User: What surface of the target does this minibinder cover? The target is a DUF7344 domain-containing protein from Halobacteria.

Target sequence: MANEYRRAILDALDNAPEKTLGYDVLVERVADRVRNEDANRESAEHRQRVRVALHHTHLPKLDEARILEYEAETGHVQFVGGELEQKILTLVEPYDVDE

Starting binder, 79 residues: SRKEILREFLRTFARIFREIGQDELARRAERILSKELTEEDLEREFIEFLDEAEEKSGENPEVFKGMFKALFYYFFIPQ

In silico complex, binder last:
Amino acid sequence: MANEYRRAILDALDNAPEKTLGYDVLVERVADRVRNEDANRESAEHRQRVRVALHHTHLPKLDEARILEYEAETGHVQFVGGELEQKILTLVEPYDVDE
Amino acid sequence: SRKEILREFLRTFARIFREIGQDELARRAERILSKELTEEDLEREFIEFLDEAEEKSGENPEVFKGMFKALFYYFFIPQ
């Protein structure tokens, strides 16, 4: 599950203009990728759980590792990994991280 | 250091590639290891090595999957 969240974050940023997304957009993208599929009002509850996990756990950890910069006050998240990190993300994209 | 990490990956990959008959990739990893490179140049050659590995990954799908996932875990899953 932690791998799933972090891959979803990184894939969303990789596909974003200038590899930057606003926090609320990032939460939406991650919520769409991570999860279990409820088609009704549970989407808001799922999104809130994702929001909490990103803010308190995953974004701070990736920021600490200098893979991304998370500016909590502005809500901006930017991928700052170099070419090697970008290549590795491309290599693993065809392979599911559930393992 | 990043340089030592990349060299350790190359040593491991060269051994695995020799074992599975990917001799060209093994030789490329060994050639990189034989050079005295700056971290920047080593990283560039490592990326080119990964490009070739990606092209050949279909020949040994489970082996390459494991190798690429090991790189992902090391660089993106801090402890």

Model: It covers a largely hydrophobic helical face formed by the target's L84, I88, L89, L91 and V92, extending to L10, I67 and Y95. The binder lays helices 3 and 4 across it, with salt bridges from R2 to target E85, from D51 and E54 to target K87, and from K65 and K69 to target E99. All structures and binding effects here are computed, with none measured experimentally.

User: Each step is compared with the best design so far, the parent sequence. What does F72L do to the starting binder?

Model: F72L is expected to hurt. From helix 4, the binder's F72 reaches the target's R7, L89 and V92, whereas leucine keeps only V92. In these surroundings, the smaller side chain probably leaves some of the ring's space unfilled. The parent sequence stays.

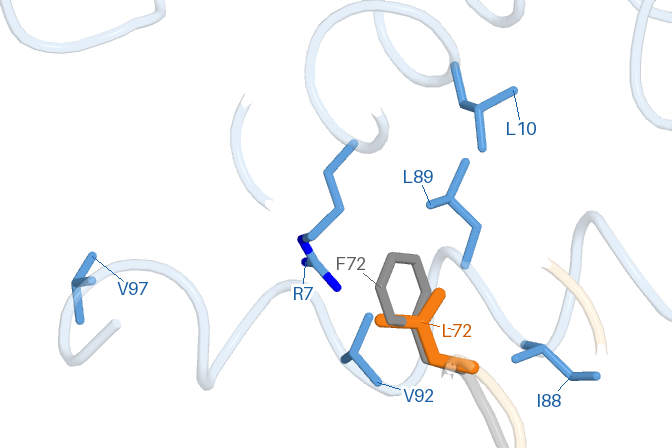
F72L, with the old side chain in gray, the new one in orange, and target residues including R7, L89 and V92 in blue. Here and below, any dashes link polar atoms that lie close in one sampled model; the discussion ignores those that don't recur across predictions.

User: What about E43L, in helix 3?

Model: E43L is predicted to make little difference and is not kept. Leucine rests against target L84 just as glutamate does, while the binder's L6 loses its contact with that residue. A more hydrophobic side chain here brings no evident net gain.

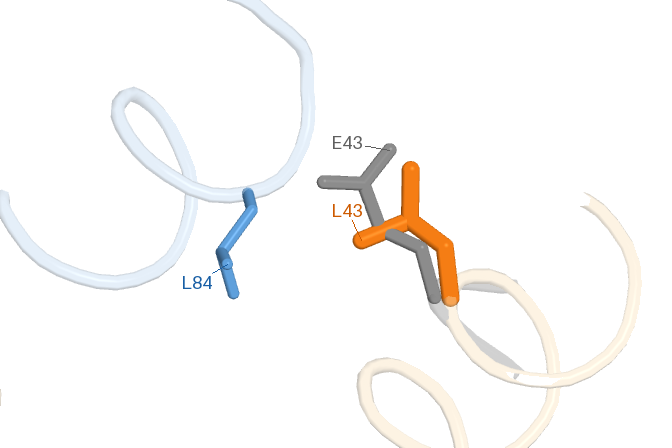
E43L beside target L84.

User: How does F72I+F75I fare?

Model: This pair is predicted to destabilize the complex, so it is dropped. I72 only grazes the target. Along helix 4, I75 keeps target I88 but trades L84 for I67 and L89. Binder neighbors adjust too: Y74 picks up target L84 and I88, while F76 loses target I67, E85 and I88. Short, branched isoleucines may substitute poorly for the rings, though the effects of the two changes cannot be separated.

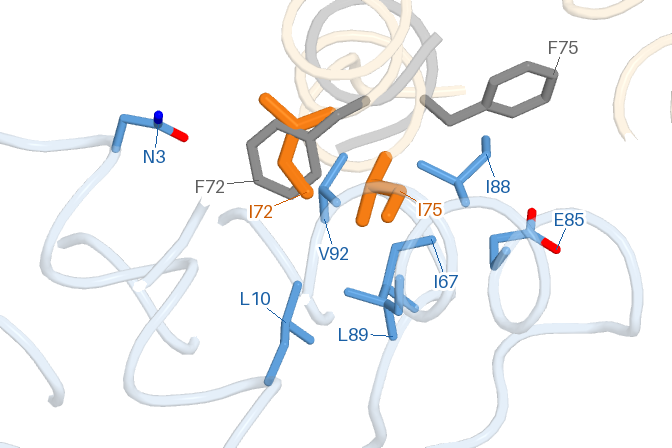
F72I+F75I among target I67, I88, L89 and V92.

User: And E43V?

Model: No appreciable effect is expected from E43V. Valine makes only glancing contact with target L84, which glutamate lies against, so close packing at this position seems to matter little in this design. Glutamate stays.

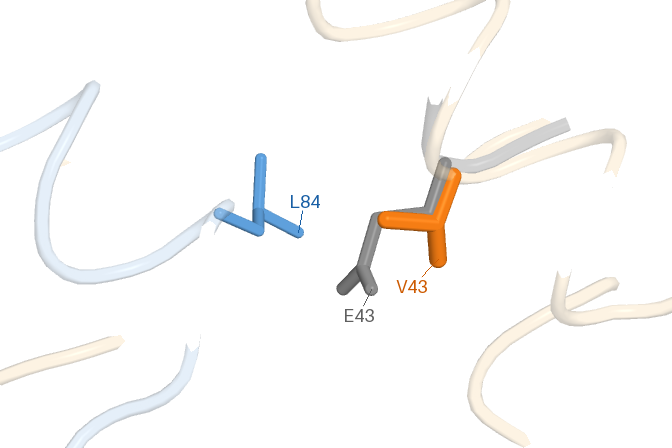
E43V next to target L84.

User: What happens with F72Y?

Model: Predicted stability stays about level with F72Y, and the change is not adopted. Tyrosine retains target L89 and V92 and exchanges R7 for V97. The binder's K69 and Y73 also reach target V97, with Y73 hydrogen bonding to its backbone. Keeping an aromatic ring plausibly preserves the packing, but the added contacts yield no clear advantage.

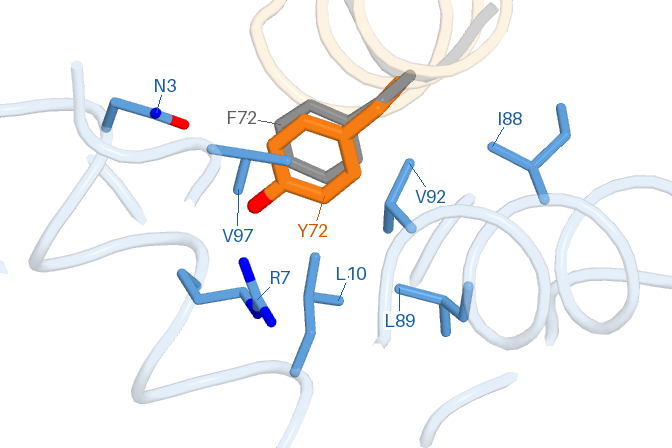
F72Y with target R7, L89, V92 and V97.

User: And in combination, as S57A+F72Y?

Model: S57A+F72Y is also expected to be neutral. Position 57, in the binder's helix 3, has no lasting contact with the target as serine or alanine. Y72 again meets target L89, V92 and V97, and now hydrogen bonds to target N3, while binder K69 bonds to the backbone of target D96. Such bonds may do little more than replace bonds to water. Neither change is carried forward.

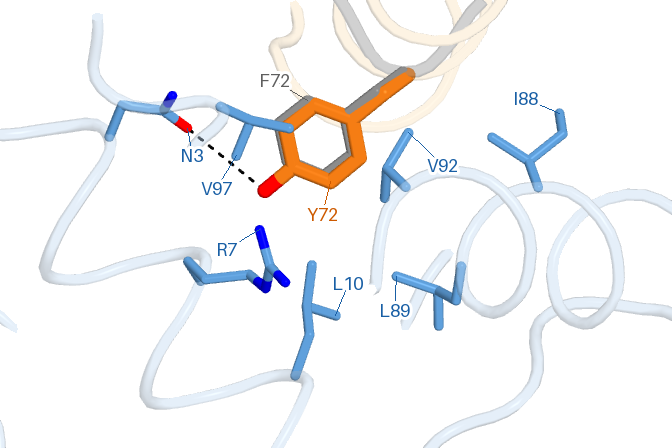
F72Y from the S57A+F72Y pair, with target N3, L89, V92 and V97.

User: What does L50D do?

Model: L50D is predicted to destabilize the complex severely. The binder's L50, in helix 3, nestles against target K87 and L91, and with aspartate the binder can no longer be placed reliably. A likely cause is that a short, charged group is costly to bury and cannot replace leucine's nonpolar surface. Leucine stays.

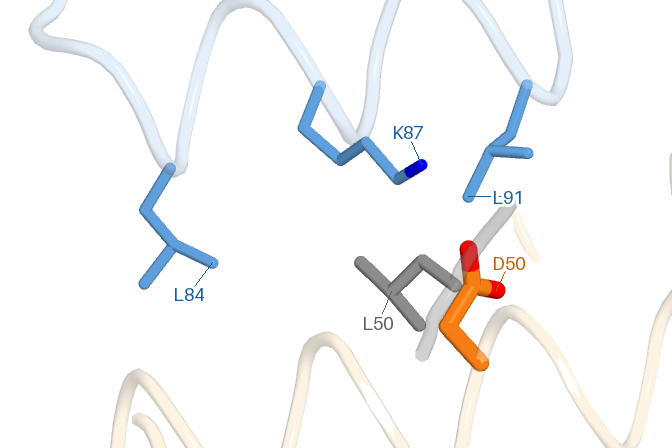
L50D near target L84, K87 and L91.

User: How about L50F?

Model: L50F is expected to hurt badly as well and is discarded. No dependable bound arrangement emerges, so the ring's contacts are unknown. Since phenylalanine is hydrophobic, the result suggests that the space beside target K87 and L91 also selects for size and shape.

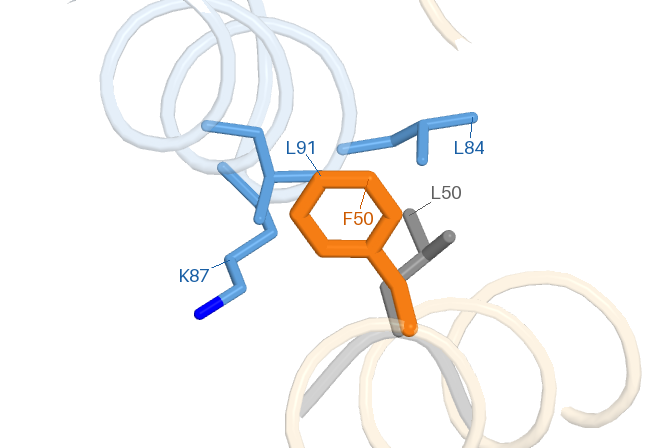
L50F overlaid on the parent's pose, with target L84, K87 and L91.

User: What about P78N, in the loop after helix 4?

Model: P78N is predicted to stabilize the complex greatly, and it enters the parent sequence. Proline touches target A65, while asparagine has no persistent partner. The new contacts arise next door, where the binder's F76 and I77 form backbone hydrogen bonds to target R6. Proline restricts backbone geometry, so removing it may let the end of the helix turn toward that arginine.

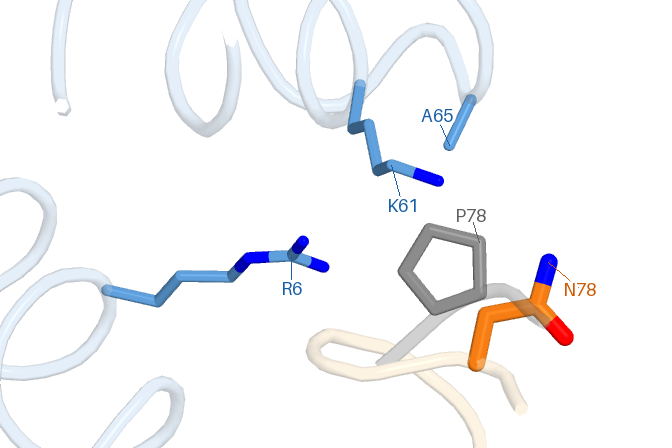
P78N with target R6, K61 and A65.

User: On that parent sequence, what does Y73E+F76L do?

Model: Y73E+F76L is expected to hurt and is not retained. Binder Y73 lies against target N3, which glutamate only brushes. L76 keeps target I67, E85, I88 and L89 but loses L10 and the backbone bond to R6. Binder F72 also loses target L89, and binder E43 comes near the similarly charged target E85. Looser packing along helix 4 could be responsible, but neither change can be blamed alone.

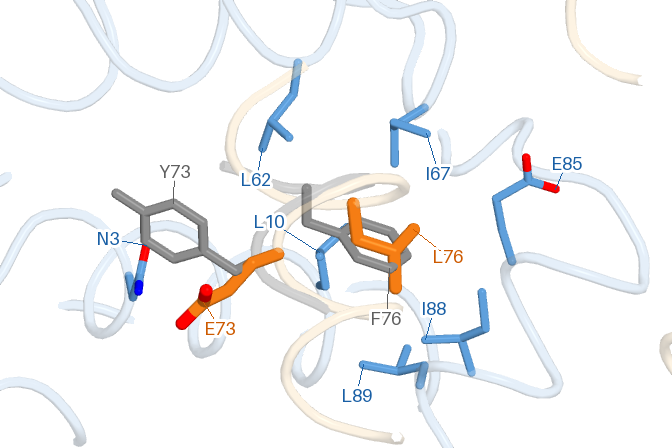
Y73E+F76L with target N3, L10, I67, I88 and L89.

User: What is the prediction for F75E?

Model: F75E is predicted to destabilize the complex sharply, leaving no trustworthy binding geometry. The binder's F75 covers target L84 and I88. Glutamate would put a charge against those nonpolar side chains, close to the acidic target E85, which probably explains the loss. The ring stays.

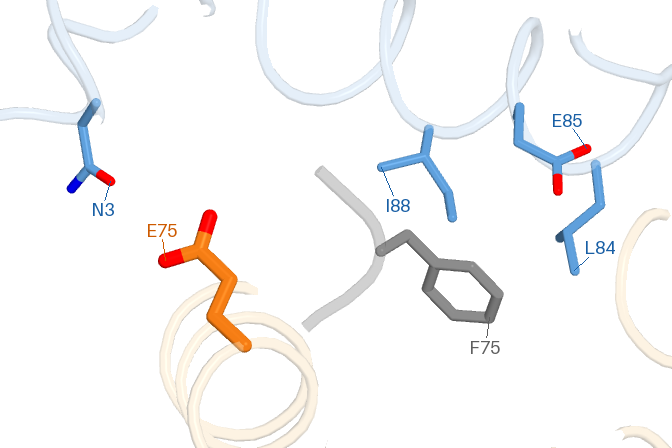
F75E superimposed on the parent's pose, with target L84, E85 and I88.

User: And L50W+K65W?

Model: Together these are expected to hurt greatly, and both are dropped. In the parent, L50 contacts target K87 and L91, while K65 in helix 4 lies along target Y95 and pairs with target E99. With the tryptophans, the binder's placement becomes uncertain. Crowding at position 50 would fit the L50F result, but the share due to K65W is unknown.

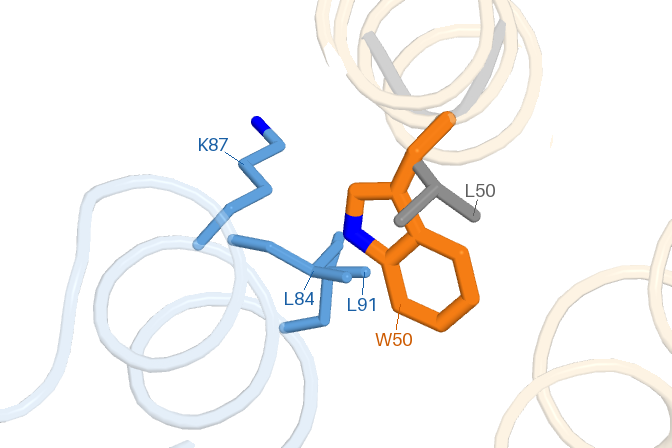
L50W from the L50W+K65W pair, laid onto the parent's pose beside target L84, K87 and L91.

User: What does L50E give?

Model: L50E is predicted to be strongly destabilizing, again without a reliable bound structure. Glutamate could in principle pair with target K87, but the binder's D51 and E54 already do so. Another acid apparently cannot make up for leucine's fit against target K87 and L91, and the parent sequence stands.

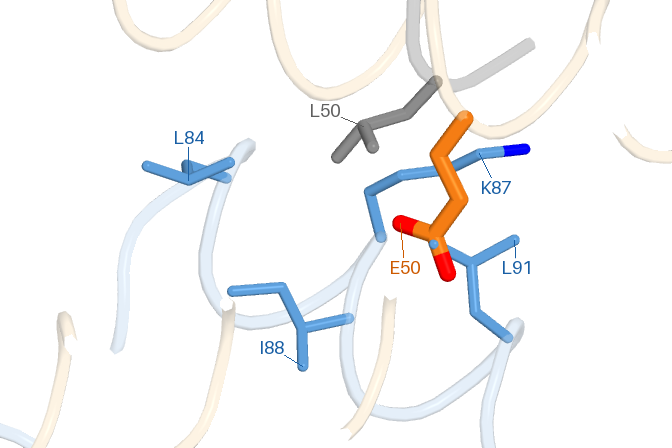
L50E placed on the parent's pose, with target L84, K87, I88 and L91.

User: How does F75Y compare?

Model: F75Y is expected to leave binding about the same and is not taken up. Tyrosine covers target L84 and I88 as phenylalanine does, and binder K69 gains a hydrogen bond to the backbone of target V97. Set beside F75E, this suggests that a polar tip is acceptable when the ring remains.

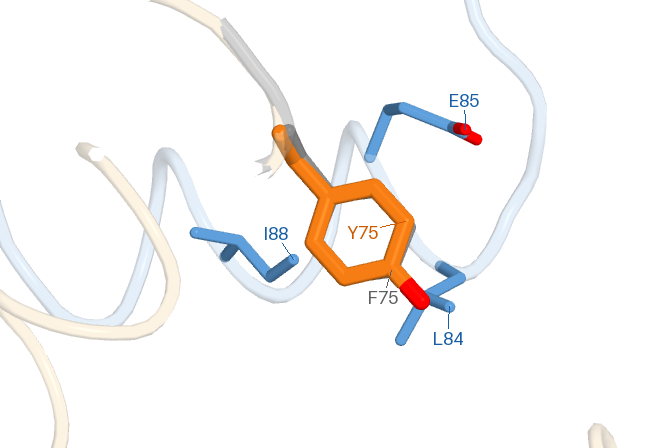
F75Y against target L84, E85 and I88.

User: What about F72L+F76L?

Model: F72L+F76L is expected to help, and both changes join the parent sequence. Position 72 goes from contacting target L89, V92 and V97 to contacting I88 and V92. L76 holds target L10, E85, I88 and L89, giving up I67 and the backbone bond to R6. Elsewhere, binder I77 gains target R7, binder Q79 gains target L62, and binder E43 approaches target E85.

F72L alone is unfavorable in the starting design, as is F76L alongside Y73E, so context matters. With P78N present, two smaller side chains may let the end of helix 4 settle differently, although this step isolates neither one.

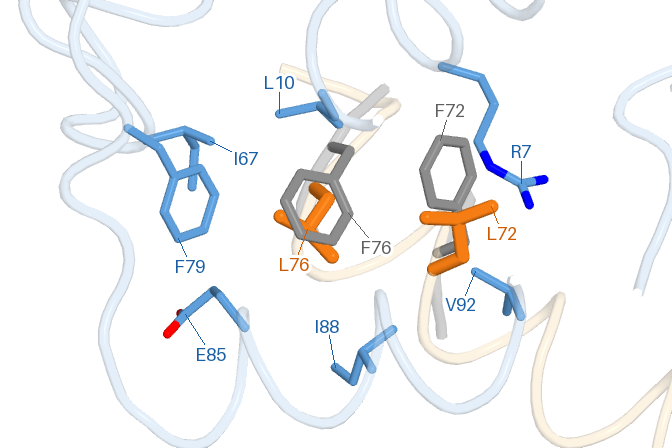
F72L+F76L with target R7, L10, E85, I88 and V92.

User: What does K69M do?

Model: K69M is predicted to stabilize the complex and is carried forward. In the parent, this helix 4 lysine only skims target V92, Y95 and D96. Methionine settles against target V92, Y95 and V97, and binder Y73 gains a hydrogen bond to the backbone of target D98. A flexible, uncharged side chain seems better suited to this nonpolar patch.

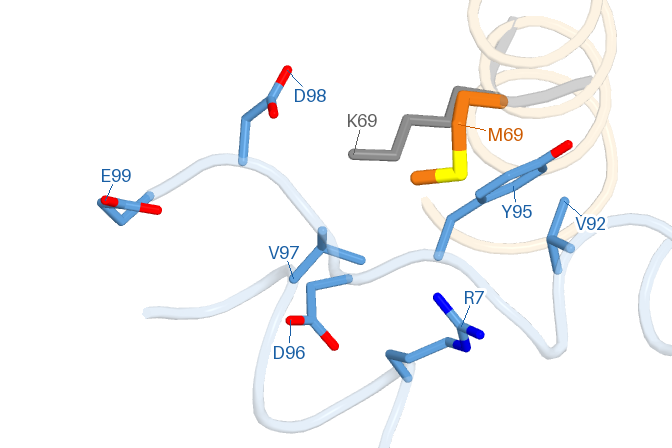
K69M with target V92, Y95, D96, V97 and D98.

User: And E43Q?

Model: E43Q is expected to hurt a great deal, so glutamate remains. Both side chains lie against target L84, and glutamine removes the like-charge pairing with target E85, which would ordinarily seem favorable. The contacts do not explain this result.

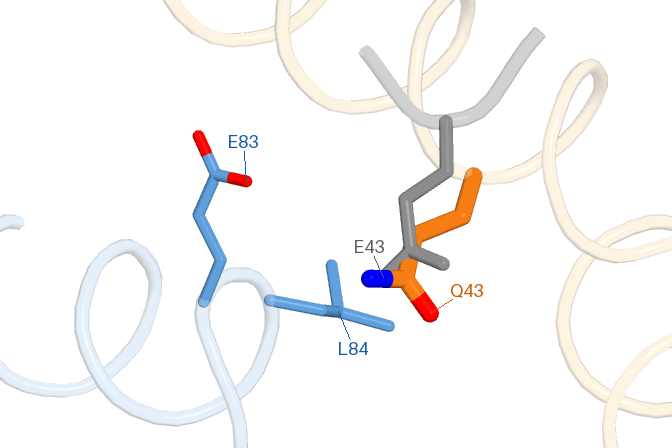
E43Q beside target E83 and L84.

User: Which design is best overall?

Model: The one carrying K69M+F72L+F76L+P78N, which is predicted to bind far better than the start. In its confidently modelled interface, L76 does reach target I67, and the backbone bonds to target R6 come from the binder's I77 and Q79.

Final sequence: SRKEILREFLRTFARIFREIGQDELARRAERILSKELTEEDLEREFIEFLDEAEEKSGENPEVFKGMFMALLYYFLINQ

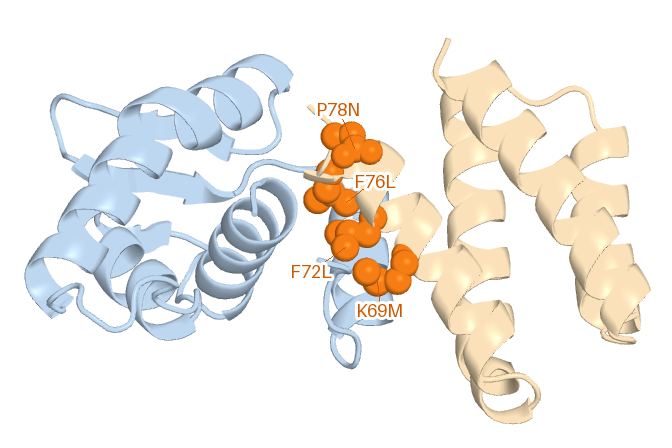
The whole final complex, with the target in pale blue, the binder in pale orange, and side chains that differ from the start as orange spheres.

User: What does this target want from a binder?

Model: The predictions favor a closely fitted hydrophobic face with charged partners at its edge. On helix 3, that means leucine at 50 against target K87 and L91, with F46 and I47 over target L84. Binder D51 and E54 pair with target K87, and binder R2 with target E85, though no step tests these salt bridges.

On helix 4, they favor phenylalanine or tyrosine at 75 over target L84 and I88, methionine at 69 against target V92, Y95 and V97, and leucines together at 72 and 76 in a design with asparagine at 78. Replacing that proline appears to free the neighboring backbone to engage target R6.

They argue against acids or large rings at 50, glutamate at 75, and shrinking 72 alone in the starting design. Glutamate at 43 is best left in the final design: leucine and valine look neutral in the starting binder, but glutamine carries a large, unexplained predicted cost in the final one.